# Fitting a helical minibinder to a thiamine-binding domain

How can a small protein cover nonpolar side chains while accommodating the charges and backbone groups beside them? That is the problem posed by this site on a thiamine-binding protein domain-containing protein from Bacillota, where a helix, several strands and a loop meet. Every outcome here is a prediction drawn from computed structures of the complex, and nothing is measured.

Target sequence: MAVLQINVTPLGTEESSISSFVSEACKIARDKGLKFEVNPMSTVIEGHQSELFDVAQKMHEMPFQMGANRVITSITIDERTDKQTDMENMVEAVTQKLD

Starting binder, 76 residues: SSEEEEDEKLLKQVMKNIPRAEELIEKLQEEYHRAKKNGGDDAEDLEIQINRLRVQRHLLQFVEKELREELKEQQQ

In silico complex, binder last:
């Protein structure tokens, strides 16, 4: 399991296009069963490494389809392989709970 | 329940961050207009910061809506 921090900044487009981008980006994460946490400075997504990069690429590309002429994206990925995943802590960090 | 308690905690955090993002956007928009008026090169950097915050504000609003719906269901 990995954690990907992403910021996508569309430029050269209206705020209504930014709202549409956000709505579609959230749909992508849900369709893949990914959980995300949002704060004022960043968005964090949890999942398998390959899925995270695939989602990040789609999130970067989407604003061009919605009228942006420039997209700035920053990505930080953090992955650990040194022991079994602490699934209870990861699940409690997202809004979905498991008993 | 701990599930409801965590959702309420997250909702409070989201509700706190939305007006913070809005305030930052307003402040940067004022700086942007001043930079455009003075012919400075800082306008492009300010536009980037503004749009980044607009994305985050819309994301926070999406999460707020989701948490309120989940909490409403849990309290029935």
């Amino acid at each position: 399991m990995a954690v990907l921090q992403i910021n996508v900044t569309p430029l050269g487009t209206e705020e209504s296009s930014i709202s549409s981008f956000v709505s579609e980006a959230c749909k992508i994460a849900r369709d893949k069963g990914l959980k995300f946490e949002v704060n004022p400075m960043s968005t964090v997504i949890e999942g398998h490494q390959s899925e995270l990069f695939d989602v990040a690429q789609k999130m970067h590309e989407m604003p061009f389809q919605m009228g942006a002429n420039r997209v700035i994206t920053s990505i930080t990925i953090d992955e650990r392989t040194d022991k079994q995943t602490d699934m209870e802590n990861m699940v409690e960090a997202v809004t979905q709970k498991l008993d | 329940s701990s599930e409801e308690e965590e959702d309420e905690k997250l909702l409070k955090q989201v509700m706190k961050n939305i007006p913070r993002a809005e305030e930052l956007i307003e402040k940067l928009q004022e700086e942007y207009h001043r930079a455009k008026k003075n012919g400075g090169d800082d306008a492009e950097d300010l536009e980037i910061q503004i749009n980044r915050l607009r994305v985050q504000r819309h994301l926070l609003q999406f999460v707020e809506k989701e948490l309120r719906e989940e909490l409403k269901e849990q309290q029935q």

Each candidate makes replacements in the reference, the best design so far, and is compared with it. Replacements are always in the binder, and they carry forward only when a candidate becomes the reference.

## Along the binder's second helix

Q: What happens with R54K and V55T together?

A: Predicted affinity decreases. In the reference, R54 forms a salt bridge with target E15, and both positions lie against target I18. The candidate cannot be placed reliably, so the cost may come from either replacement.

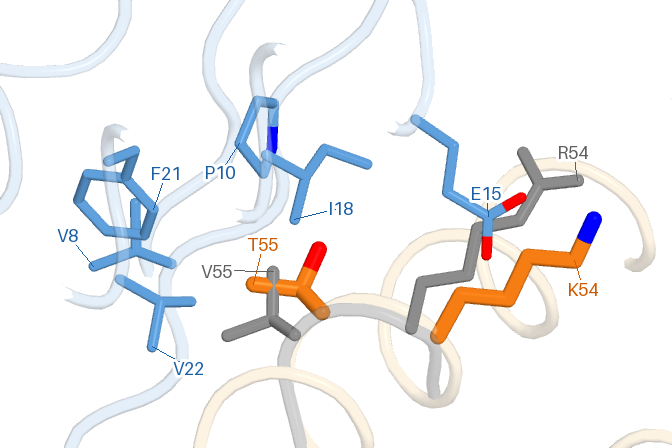
R54K and V55T near target E15, I18 and V22, with old side chains gray, new ones orange and target residues blue. In every panel, a dashed line is a polar contact in that particular model; a bond that most other predictions lack is treated as absent in the text.

Q: How does F62Y fare?

A: It ranks about the same and is not kept. Tyrosine preserves the ring's packing against target C26 and F36, and hydrogen-bonds to target R30, which phenylalanine simply rests against. Binder R20 also gains contact with target L98, without evident net benefit.

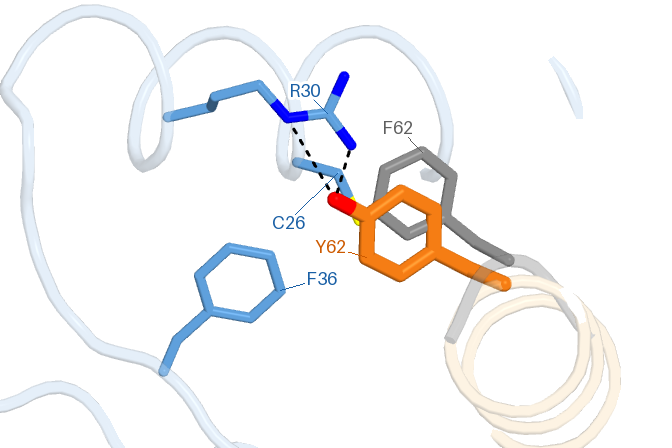
F62Y beside target C26, R30 and F36.

Q: What do E3A, E44Y and E47D do?

A: They make a far poorer predicted binder, with no dependable binding geometry. In the reference, E44 pairs with target R70, E47 leans on target L11, and E3, in the first helix, has no stable partner. Losing the charge at 44 or the reach at 47 could be responsible.

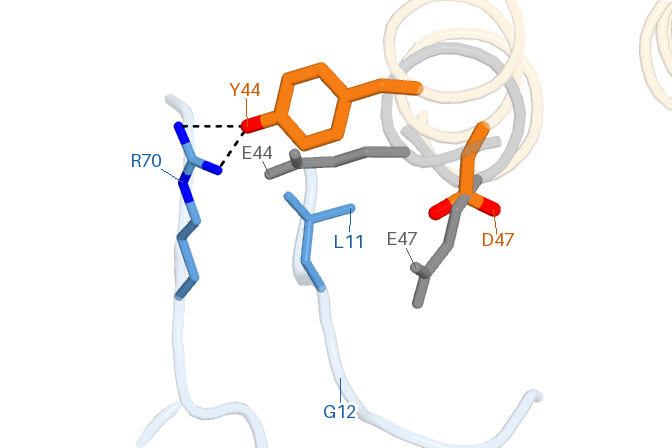
E44Y and E47D with target L11, G12 and R70.

Q: Does L53Y change the picture?

A: Predicted affinity is essentially unchanged, and the reference stands. L53 has no lasting target contact, whereas tyrosine reaches target M41 in the loop. An added contact need not improve a design.

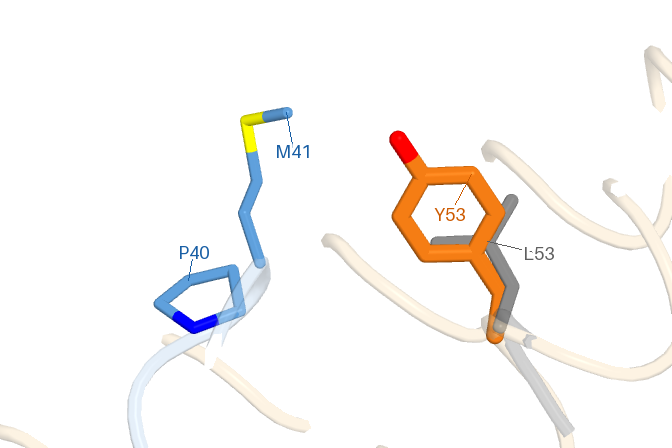
L53Y near target P40 and M41.

## The binder's first helix

Q: What follows from Q13R, P19V and E30G?

A: The candidate ranks better and becomes the reference. None of these positions touches the target consistently before or after, so contacts do not explain the gain. Removing a proline may steady the helix, but that replacement is not tested alone.

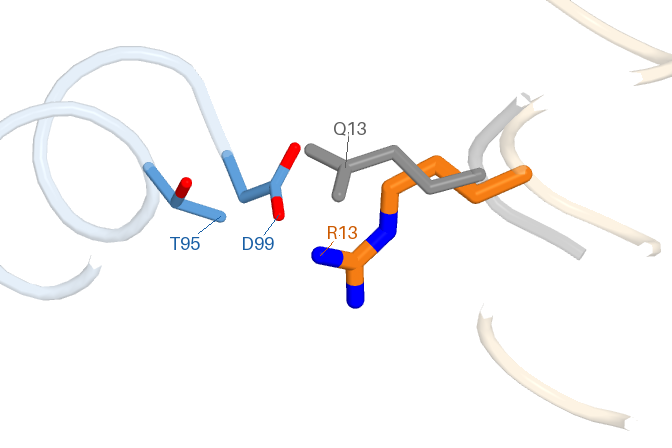
Q13R shown with target T95 and D99.

## The middle of the second helix

Q: How do R52G and V55T compare with this reference?

A: The candidate is expected to be a much weaker binder, and its placement is uncertain. In the reference, R52 grazes target N7 and T9, while V55 nestles among target P10, I18, F21 and V22. Glycine may loosen the helix, and threonine would bring a hydroxyl into nonpolar surroundings.

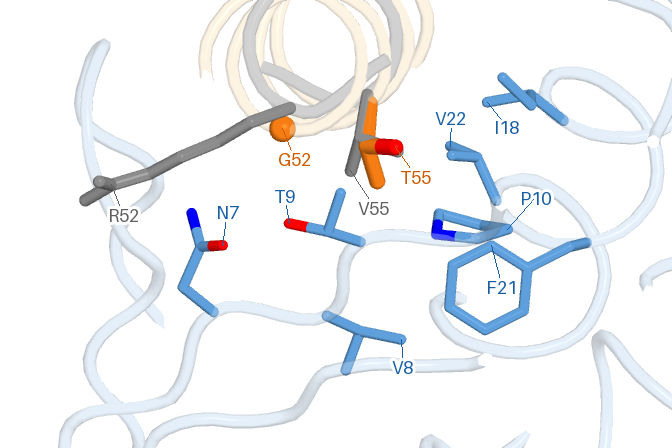
R52G and V55T with target N7, T9, P10, I18, F21 and V22.

Q: What if R52G comes with L59F?

A: This pair is predicted to bind more weakly. G52 retains only a faint contact with target T9. L59 sits against target V22 and V38, whereas phenylalanine meets target C26, F36 and T43, suggesting that the ring does not fit where leucine does.

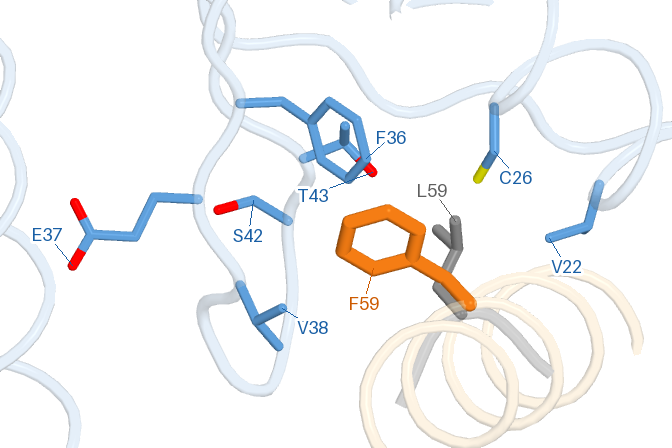
L59F among target V22, C26, F36, V38 and T43.

Q: And R52G, V55T and L59F all at once?

A: Predicted affinity decreases sharply. No convincing complex emerges, perhaps because V55 and L59, which both cover target V22, are altered together beside a newly flexible position.

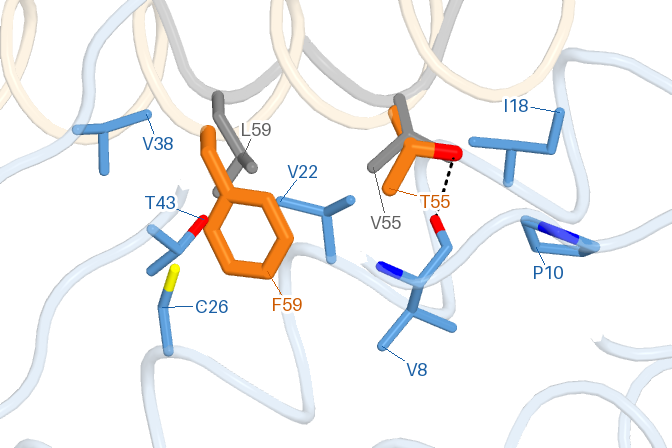
V55T and L59F with target P10, I18, V22 and V38.

Q: Where do R52M, L60S and F62N lead?

A: The candidate ranks far worse and has no reliable docked position. In the reference, L60 covers target V38, F62 spans target C26, R30 and F36, and R52 makes only glancing contacts. Smaller polar residues at 60 and 62 plausibly give up that packing, though the effects cannot be separated.

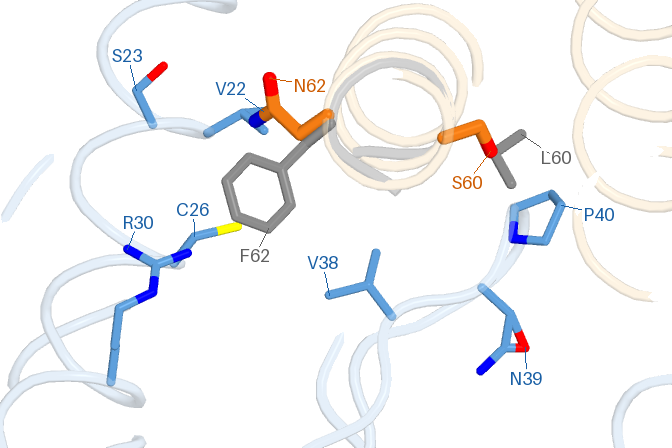
L60S and F62N near target C26, R30 and V38.

Q: What is the effect of N51A and H58L?

A: Predicted affinity increases, and both are carried forward. N51 hydrogen-bonds to the backbone of target P10 and contacts target L11 and I18, while alanine only brushes target T9 and L11. H58 hydrogen-bonds to target E15 and lies against target S19 and V22, while leucine settles on target I18, a good nonpolar match.

Elsewhere, binder R20 and A21 now meet target P40, and binder R52 packs against target N7. Binder E47 and I48 leave target L11, and binder R54 loses its packing against target E15. The binder seems to shift toward the loop, and neither replacement can take sole credit.

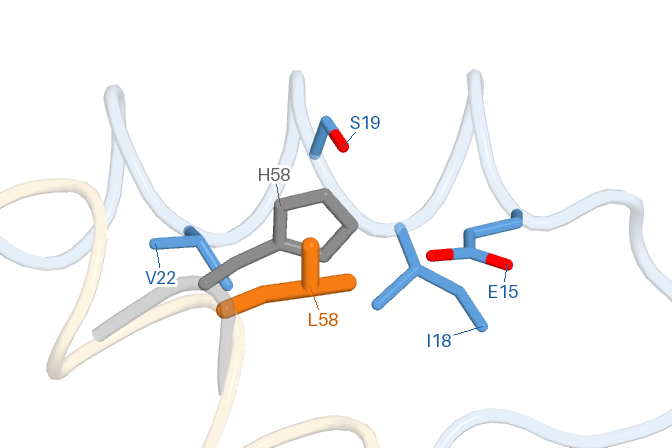
H58L with target E15, I18, S19 and V22.

Q: How does the new reference respond to Y32H, R52G and L59F?

A: The result is a much poorer predicted binder whose orientation is unresolved. Y32, in the first helix, has no regular target partner. Disturbing R52 against target N7, or L59 against target V22 and V38, seems the likelier cause.

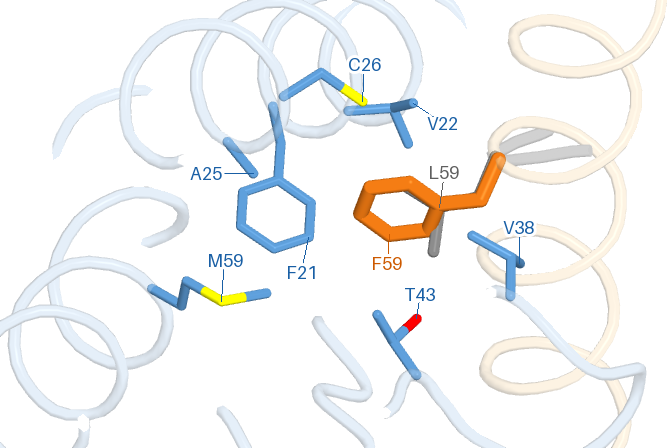
L59F near target F21, V22, C26 and V38.

Q: What about L59F with E70K?

A: This candidate is predicted to bind far more weakly, and its contacts cannot be assigned. E70 makes no persistent target contact, so suspicion falls on losing leucine's fit against target V22 and V38, although the charge reversal could contribute.

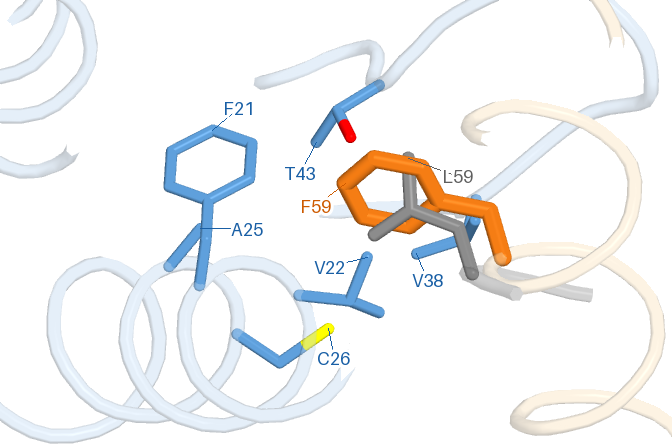
L59F with target V22, A25, V38 and T43.

## Across the target's strands, helix and loop

Q: What does V63L do?

A: It is expected to be a stronger binder and becomes the reference. Valine only just reaches target V38, whereas leucine rests against both F36 and V38 on that strand. Its extra length probably fills space that valine leaves open.

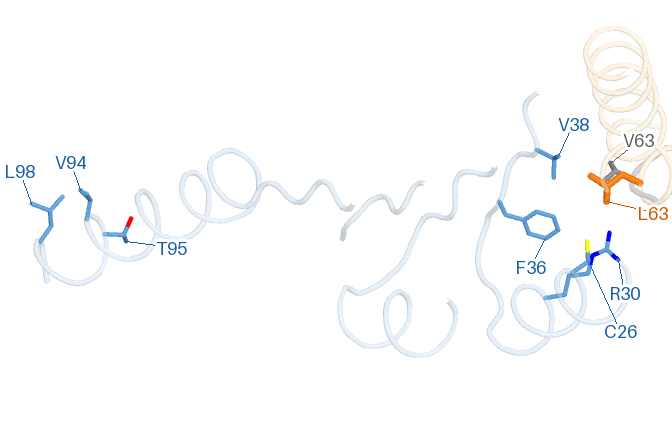
V63L near target C26, R30, F36 and V38.

Q: How does V55T fare alone?

A: It ranks worse. Valine lightly touches target V8, T9, P10, I18, F21 and V22. Threonine packs against target P10 and I18, and binder R52 gains a hydrogen bond to the backbone of target M41. Since valine and threonine are similar in shape, the likely cost is burying a hydroxyl in a largely nonpolar patch.

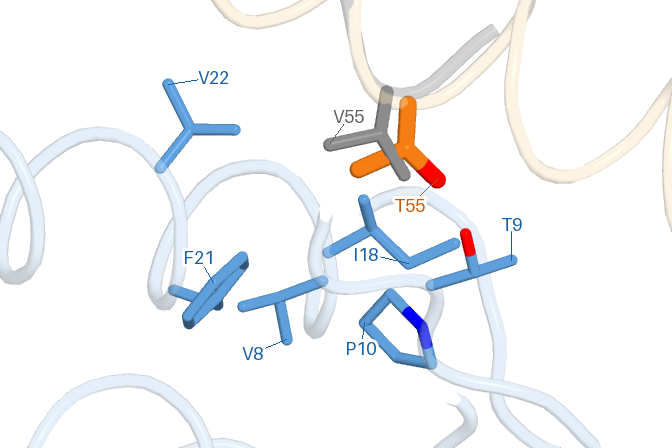
V55T among target V8, T9, P10, I18, F21 and V22.

Q: What comes of R20N, R52T and Q56M?

A: Predicted affinity decreases greatly, leaving no trustworthy arrangement. In the reference, R20 contacts target P40 and R52 contacts target N7. Q56 lies along target P40, M41 and S42, and hydrogen-bonds to target T43 and the backbone of target N39 and S42. Methionine cannot reproduce those bonds, a plausible cause that is not isolated here.

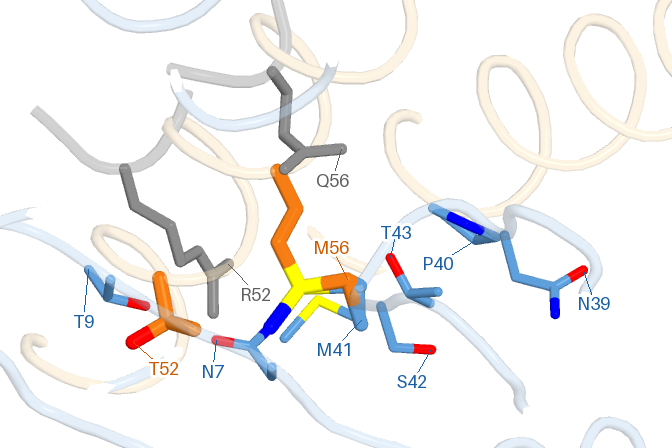
R52T and Q56M with target N7, N39, P40, M41, S42 and T43.

Q: How does L59F fare alone?

A: It is a far poorer predicted binder. Leucine bridges target V22 and V38, while phenylalanine yields no well-defined complex. The space between the target's helix and strand appears ill suited to a bulky ring, consistent with every candidate carrying L59F ranking below its reference.

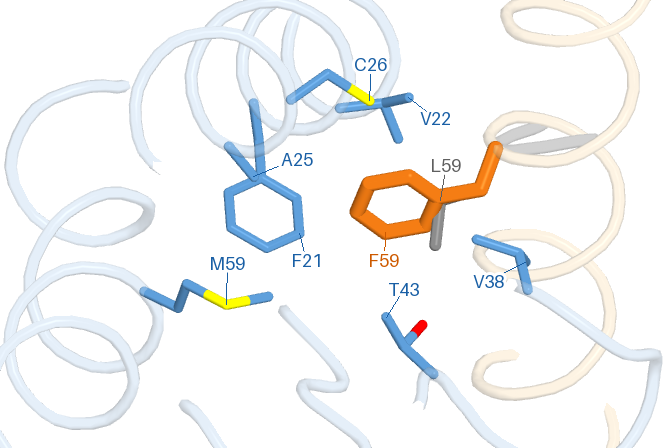
L59F beside target F21, V22, A25, C26 and V38.

## What the target wants from a binder

The best design carries Q13R, P19V, E30G, N51A, H58L and V63L. It ranks far better than the start, and its interface is predicted with confidence.

Final sequence: SSEEEEDEKLLKRVMKNIVRAEELIEKLQGEYHRAKKNGGDDAEDLEIQIARLRVQRLLLQFLEKELREELKEQQQ

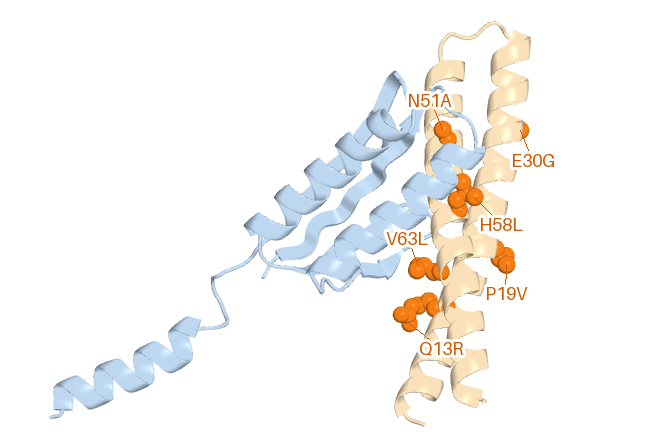
The final complex, with the target pale blue, the binder pale orange and side chains that differ from the start as orange spheres.

The predictions favor a nonpolar face on the binder's second helix, with each side chain sized to its position. Single replacements support valine over threonine at 55, leucine over phenylalanine at 59, and leucine over valine at 63. Binder L58 and L60 extend this face over target I18 and V38, although L58 is supported only together with A51. At 62, phenylalanine and tyrosine serve about equally in the starting design.

Polar contacts border that face in the final model. Binder Q56 hydrogen-bonds to the target loop, while binder R13, E44 and E66 form salt bridges with target E37, R70 and R30, respectively. The first helix also covers target P40 and M41 through binder N17, R20, A21 and L24.

The predictions argue most directly against a hydroxyl at 55 and an aromatic ring at 59. Combined replacements also suggest caution about giving up R52, the charge at 44, the amide at 56, or nonpolar bulk at 60 and 62.